User: The target is DauB, an NAD(P)H-dependent anabolic L-arginine dehydrogenase from Pseudomonadota.

Target sequence: MLDADVILLCTSSAGPVLDPRQLSKPALITSISTNAVRAHEVPPATLSEMDVYCDYRVTTPGSAGEMRIAAEQHGWQPEAIVGDLAQLISGAVQKPNYQRHAFFRSIGLGLEDIALANALYRLQRAD

Starting minibinder: GDWESIVEVSEDDDEFARILLPAARPIARRILDASDDEDDDIWAILLLMRLIHYLVYKFVVALGGGDGSYIFHLFLETHRLQLIRVDDDQ

Predicted complex (target, then binder):
Amino acid sequence: MLDADVILLCTSSAGPVLDPRQLSKPALITSISTNAVRAHEVPPATLSEMDVYCDYRVTTPGSAGEMRIAAEQHGWQPEAIVGDLAQLISGAVQKPNYQRHAFFRSIGLGLEDIALANALYRLQRAD
Amino acid sequence: GDWESIVEVSEDDDEFARILLPAARPIARRILDASDDEDDDIWAILLLMRLIHYLVYKFVVALGGGDGSYIFHLFLETHRLQLIRVDDDQ
């Protein structure tokens, strides 16, 4: 049984490499899949069992393989996404409470994402 | 923080691990430091994780690895970062 607190999925897998139901405790799970239309890293059926977040709620559900498959096969709706990155940053949605897994799905990183991460990095005053 | 005490790399992909881990380790440390404050600063953690995802993706693409795949496991209580390479046996 896996007991990690944070899991970063950075695979090019066409299908699941982690089953969140096998984790021993609520975790933060992050997933990215670029370029492949149906690529996904968690079983699509598990989206309804997690608090789901994404990078941009207008576009991510149409490109993320697990979200497309969940909508097609499991009745999942994009409106179930708790929030996207901008909503989390602005406080427009509540942060994860870890009563369930928090699943953050990204479909790709642009220069905007790096610039935002760098600005956040500097605000934490590492130096 | 003692982030260098446990690093797990499996398989023959030492070249990528040797490049990727030094780039990812300072970011992973900041994720764990942010989570230790009892502040629920999840957006900062998610932004730093997107940077790690970008670095992994860029190294795989830029170094010609093609379909190299990695999973990071972070363990808060032991301050451990585990890197696992996923073999593509599809």

Where does the binder sit?

Reply: Its second strand pairs with the target strand spanning Asp5 to Cys10, while its second helix covers a largely hydrophobic surface including target Leu8, Leu28 and Ile32. All structures and binding changes here are computed, not measured.

User: What does the first trial, glutamine in place of binder Asp40 and phenylalanine in place of Ile42, do?

Reply: It is predicted to strengthen binding. Phe42 keeps target Lys95 and Pro96 and adds Leu28 and Leu88, while Gln40 trades a backbone hydrogen bond to target Lys95 for contact with Leu123. Greater hydrophobic burial may help, though the pose also shifts. Both mutations carry forward.

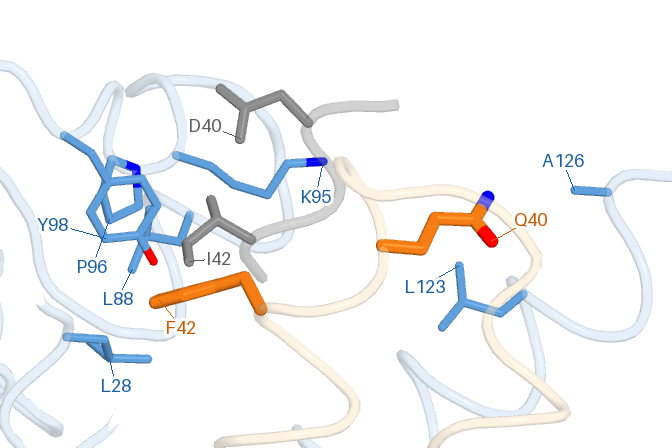
Phenylalanine in place of Ile42 and glutamine in place of Asp40 (old gray, new orange), with target Leu28, Lys95 and Leu123 (blue). In every panel, a dashed line is a polar contact in that particular model; the description keeps to bonds found in a majority of the models.

User: Glutamate in place of Asp39, tryptophan in place of Leu47 and isoleucine in place of Phe75?

Reply: This is a poorer predicted binder than the best design so far. Trp47 exchanges target Leu120 for Ala117 and Tyr121, while the other two new residues only graze the target. Their lost packing may be the cost.

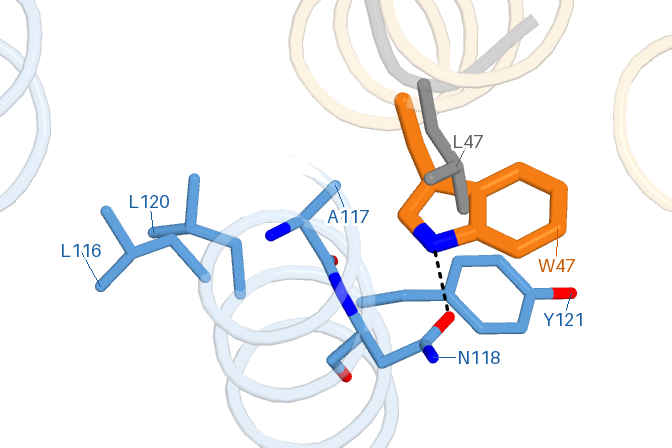
Tryptophan in place of Leu47, with target Ala117, Leu120 and Tyr121.

User: Serine in place of Ala44 and tryptophan in place of Tyr70?

Reply: Predicted binding weakens. Position 44 still has no stable contact, and position 70 keeps its backbone hydrogen bond with target Cys10. The binder shifts, but these local contacts don't explain the result.

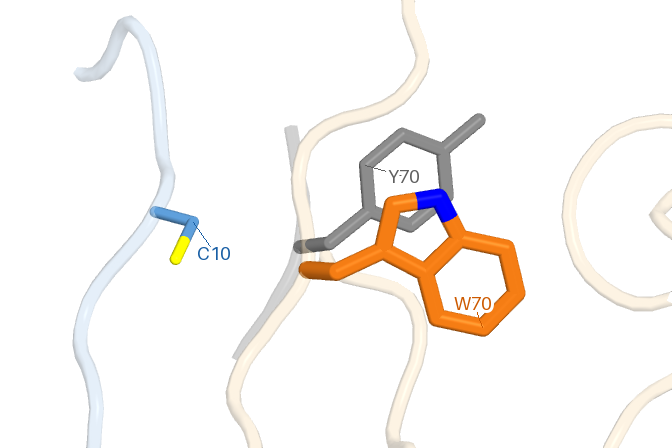
Tryptophan in place of Tyr70, with target Cys10.

User: Valine in place of His53 and isoleucine in place of Phe75?

Reply: The pair is predicted to weaken binding. Val53 still meets target Ile32, but Ile75 keeps only Ala4 of the target's Asp3 and Ala4, suggesting that a ring covers this patch better.

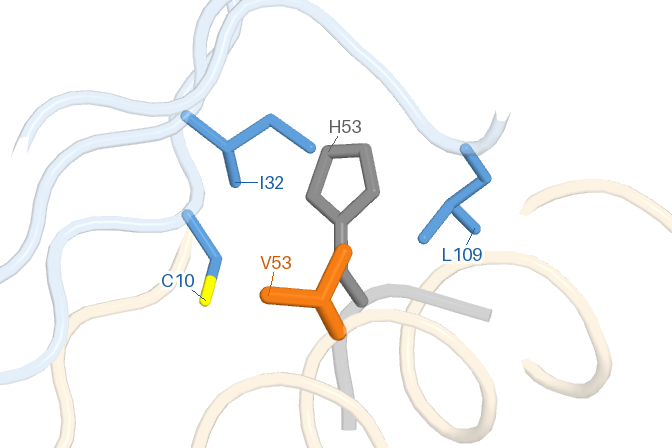
Valine in place of His53, with target Cys10 and Ile32.

User: Tryptophan in place of Ile71 and asparagine in place of Asp88?

Reply: That gives a much poorer predicted binder, with no reliable placement. Ile71 lay against target Leu9 and Val17, and Asp88 hydrogen-bonded to target Ser12. Tryptophan may fit the paired strands badly.

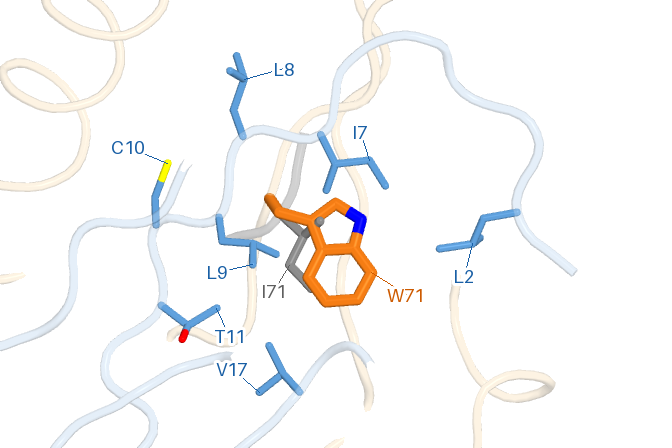
Tryptophan in place of Ile71, with target Leu9 and Val17.

User: Histidine in place of Tyr70 and threonine in place of Ile71?

Reply: Predicted binding is far weaker, and the pose is again uncertain. Target Leu9 and Val17 may need isoleucine's size and nonpolar character, though neither trial changes position 71 alone.

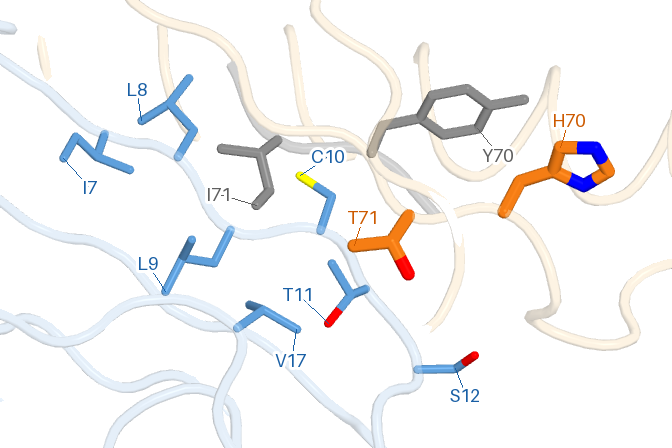
Histidine in place of Tyr70 and threonine in place of Ile71, overlaid on the earlier pose, with target Leu9, Cys10 and Val17.

User: Lysine in place of Asp39 and phenylalanine in place of His53?

Reply: This is a poorer predicted binder. Phe53 adds target Leu8 and Cys10 to Ile32, but position 39 leaves target Lys95, perhaps through charge repulsion, and the binder moves.

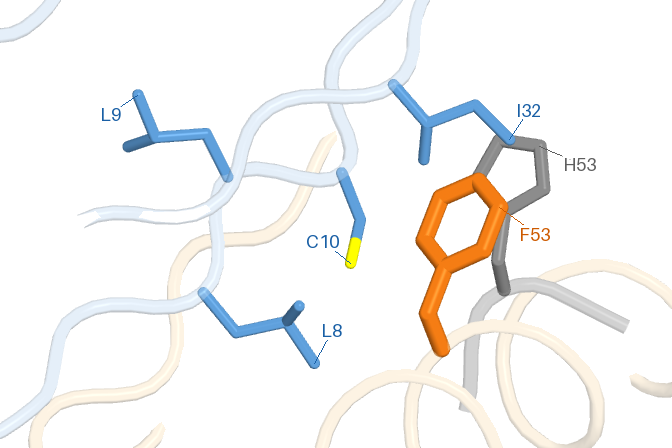
Phenylalanine in place of His53, with target Leu8, Cys10 and Ile32.

User: Valine in place of Trp43 and arginine in place of Leu47?

Reply: Together they are predicted to strengthen binding, and both are kept. Val43 retains only target Leu88 and Ile89 from tryptophan's broad footprint, and Arg47 gives up target Leu120 and just brushes Ile89. Those losses don't explain the gain; the accompanying shift may seat the helix better.

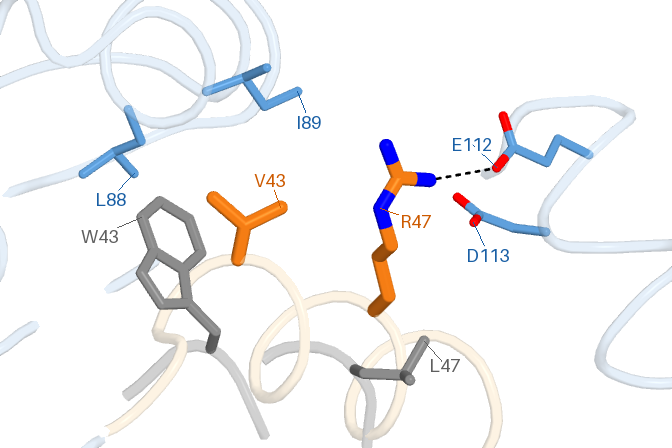
Valine in place of Trp43 and arginine in place of Leu47, with the old binder overlaid on the new pose beside target Leu88 and Ile89.

User: Phenylalanine in place of Trp3, tyrosine in place of Ser35 and histidine in place of Met49?

Reply: The result is a much better predicted binder. Positions 3 and 35 had little contact; now Phe3 lies along target Pro16 to Asp19, and Tyr35 meets target Asp5, Val6, Leu28 and Tyr98. His49 keeps methionine's packing against target Leu8 and Thr30 and adds hydrogen bonds to Thr30 and the Leu9 backbone. Any of the three could contribute, and all carry forward.

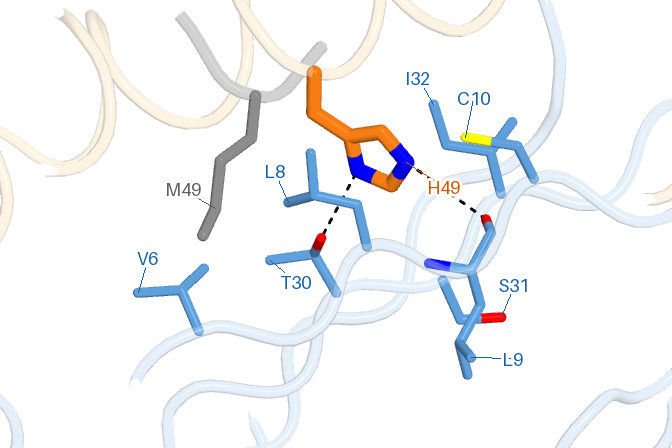
Histidine in place of Met49, with target Leu8, Leu9 and Thr30.

User: Lysine in place of Arg50, phenylalanine in place of Gly68 and arginine in place of Gln82?

Reply: Predicted binding weakens sharply. Arg50 formed salt bridges with target Asp55 and Asp113; lysine, lacking arginine's broad charged group, keeps only the latter. That may outweigh Phe68's new contacts along target Cys10 to Ser12. Position 82 loses only a faint contact.

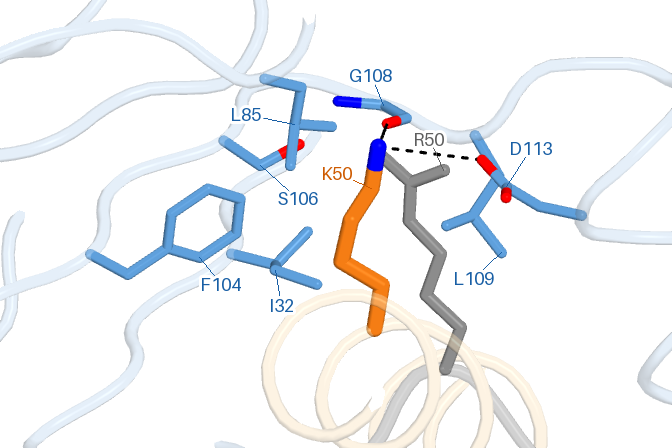
Lysine in place of Arg50, with target Ile32, Leu109 and Asp113.

User: Tyrosine in place of Glu8 and aspartate in place of Phe75?

Reply: This is a far poorer predicted binder. Position 8 stays out of contact, Asp75 loses target Asp3 and Ala4, and binder Phe3 is displaced. A carboxylate probably suits this acidic stretch poorly.

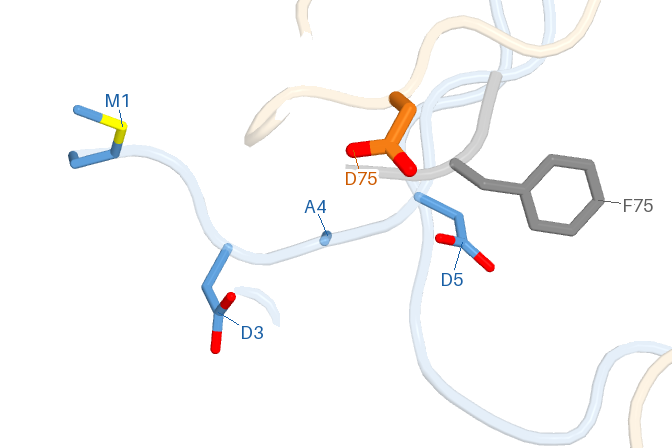
Aspartate in place of Phe75, with target Asp3, Ala4 and Asp5.

User: Phenylalanine in place of Gly68, arginine in place of Gln82 and valine in place of Ile84?

Reply: They are predicted to weaken binding greatly, leaving no dependable pose. The original residues hardly touched the target, so their contacts offer no explanation.

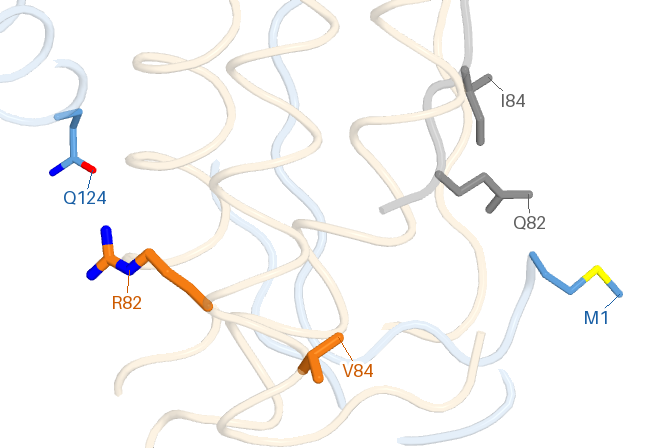
Arginine in place of Gln82 and valine in place of Ile84, overlaid on the earlier pose, with target Met1 and Gln124.

User: What about pairing phenylalanine in place of Gly68 with aspartate in place of Phe75?

Reply: That makes a poorer predicted binder. Where glycine only grazed target Cys10, Phe68 adds packing and backbone hydrogen bonds to target Ser12. But Asp75 loses the ring's packing and sits near target Asp5, where repulsion is likely.

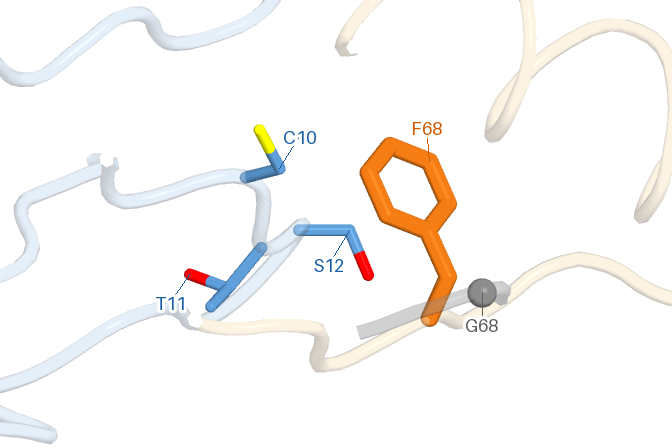
Phenylalanine in place of Gly68, with target Cys10, Thr11 and Ser12.

User: Tryptophan in place of Ile31, tyrosine in place of Asp39 and lysine in place of Glu77?

Reply: Predicted binding is much weaker. Position 31 loses target Leu8, position 39 loses its backbone hydrogen bond to target Lys95, and position 77 stays marginal. Binder Tyr35 also loses most of its packing, possibly disturbed by the bulky tryptophan a turn away.

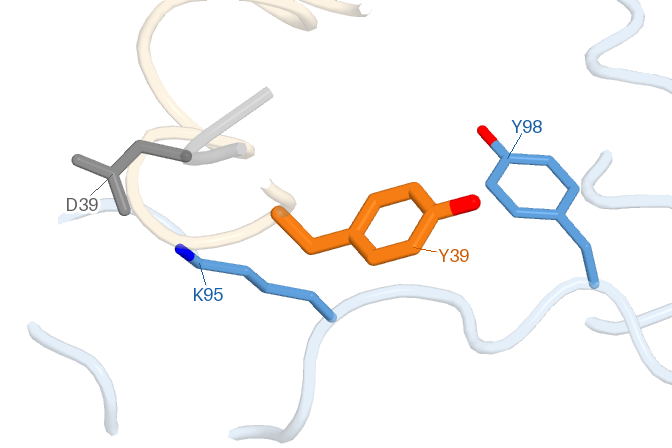
Tyrosine in place of Asp39, with target Lys95 and Tyr98.

User: Glutamine in place of His49 and leucine in place of His53?

Reply: Predicted binding is about the same, so the best design so far stands. Gln49 keeps the hydrogen bond to target Thr30 but not Leu9, and Leu53 still covers target Cys10 and Ile32. What remains may be enough.

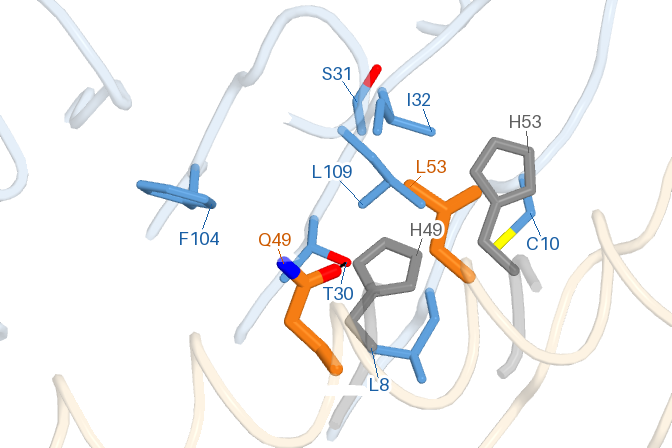
Glutamine in place of His49 and leucine in place of His53, with target Cys10, Thr30 and Ile32.

User: Tryptophan in place of both Ile71 and Phe72?

Reply: This is a much poorer predicted binder that cannot be placed reliably. Ile71 fitted against target Leu9 and Val17, and Phe72 against target Leu8 and Cys10. Larger rings may disrupt the strand pairing.

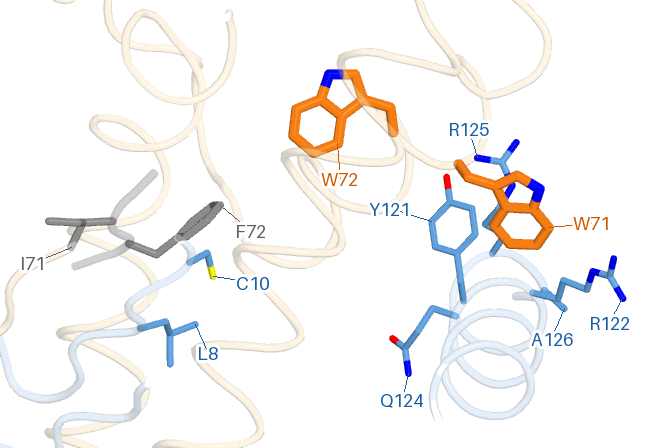
Tryptophan in place of Ile71 and Phe72, overlaid on the earlier pose, with target Leu8, Cys10 and Tyr121.

User: Isoleucine in place of Phe42 and aspartate in place of Tyr54?

Reply: Predicted binding is essentially unchanged, and neither is kept. Ile42 holds target Leu28 and swaps Lys95 and Pro96 for Leu88, while Asp54 loses target Ala117 and Asn118. A new salt bridge from binder Asp39 to target Lys95 may compensate.

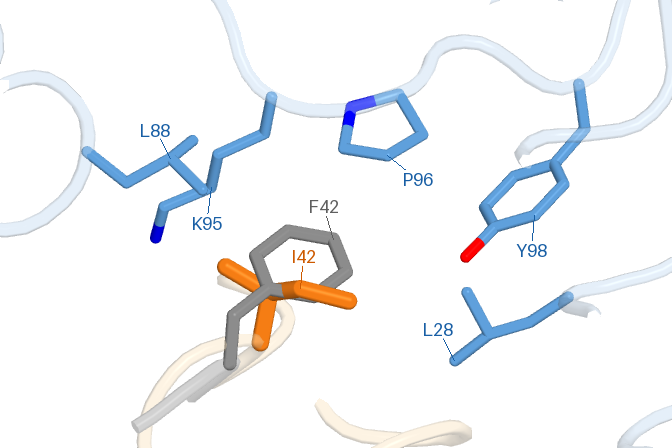
Isoleucine in place of Phe42, with target Leu28, Leu88 and Lys95.

User: Methionine in place of both Tyr35 and Arg47?

Reply: These are predicted to weaken binding. Met47 reaches a hydrophobic patch around target Leu116 that arginine left alone, but Met35 loses target Asp5. That loss, or binder Ile31 leaving target Leu8, may matter more.

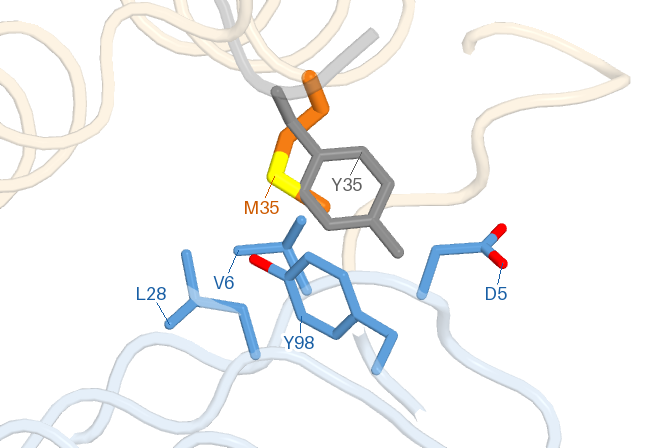
Methionine in place of Tyr35, with target Asp5, Val6, Leu28 and Tyr98.

User: Tryptophan in place of Ile45, valine in place of Leu51 and isoleucine in place of His53?

Reply: Predicted binding weakens greatly. Trp45 adds target Val6, Val51 loses target Tyr121, and Ile53 trades target Thr34 for Leu8. The pose shifts and binder Phe3 loses target Pro16 to Leu18, a plausible cost.

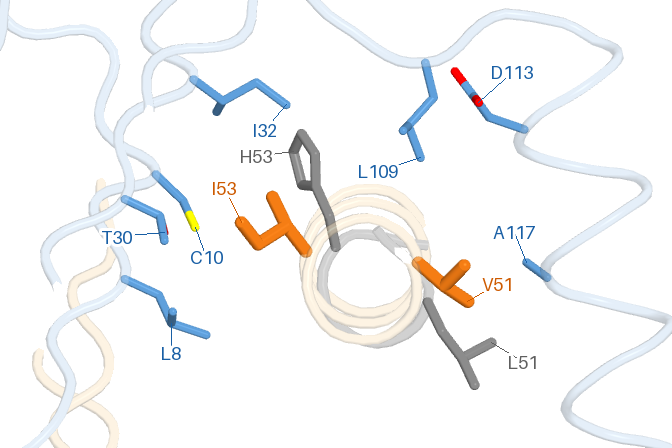
Isoleucine in place of His53 and valine in place of Leu51, with target Leu8, Ile32 and Ala117.

User: Which design is best overall, and what does this target want?

Reply: The design from the ninth trial, a far better predicted binder than the start. It carries Phe3, Tyr35, Gln40, Phe42, Val43, Arg47 and His49.

Its sequence: GDFESIVEVSEDDDEFARILLPAARPIARRILDAYDDEDQDFVAILRLHRLIHYLVYKFVVALGGGDGSYIFHLFLETHRLQLIRVDDDQ

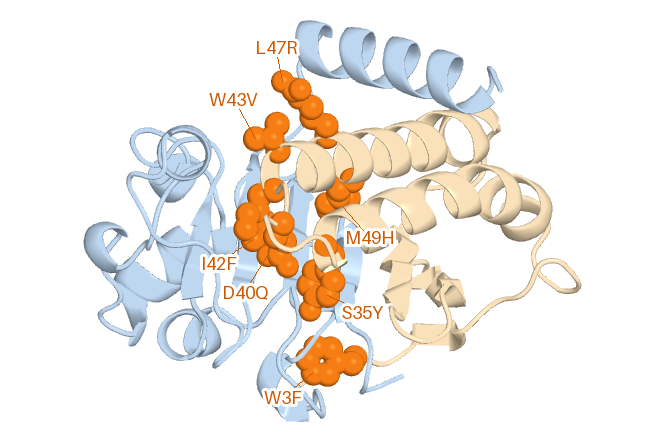
The final complex, with the target pale blue, the binder pale orange and side chains changed from the start as orange spheres.

Since mutations came in groups, individual preferences are inferences. The predictions favor a binder strand paired with target Asp5 to Cys10, carrying hydrophobic Ile71, Phe72 and Phe75. They also favor aromatic residues at binder positions 3 and 35 that widen the interface, a hydrogen-bonding side chain at 49 for target Thr30, and arginine at 50 for target Asp55 and Asp113. Binder position 42 appears to accept either phenylalanine or isoleucine, and 43 can be small.

The predictions argue against tryptophan in the paired strand, threonine at binder position 71 and negative charge at 75. Extra contact at one spot is no assurance of better predicted binding when established contacts are lost elsewhere.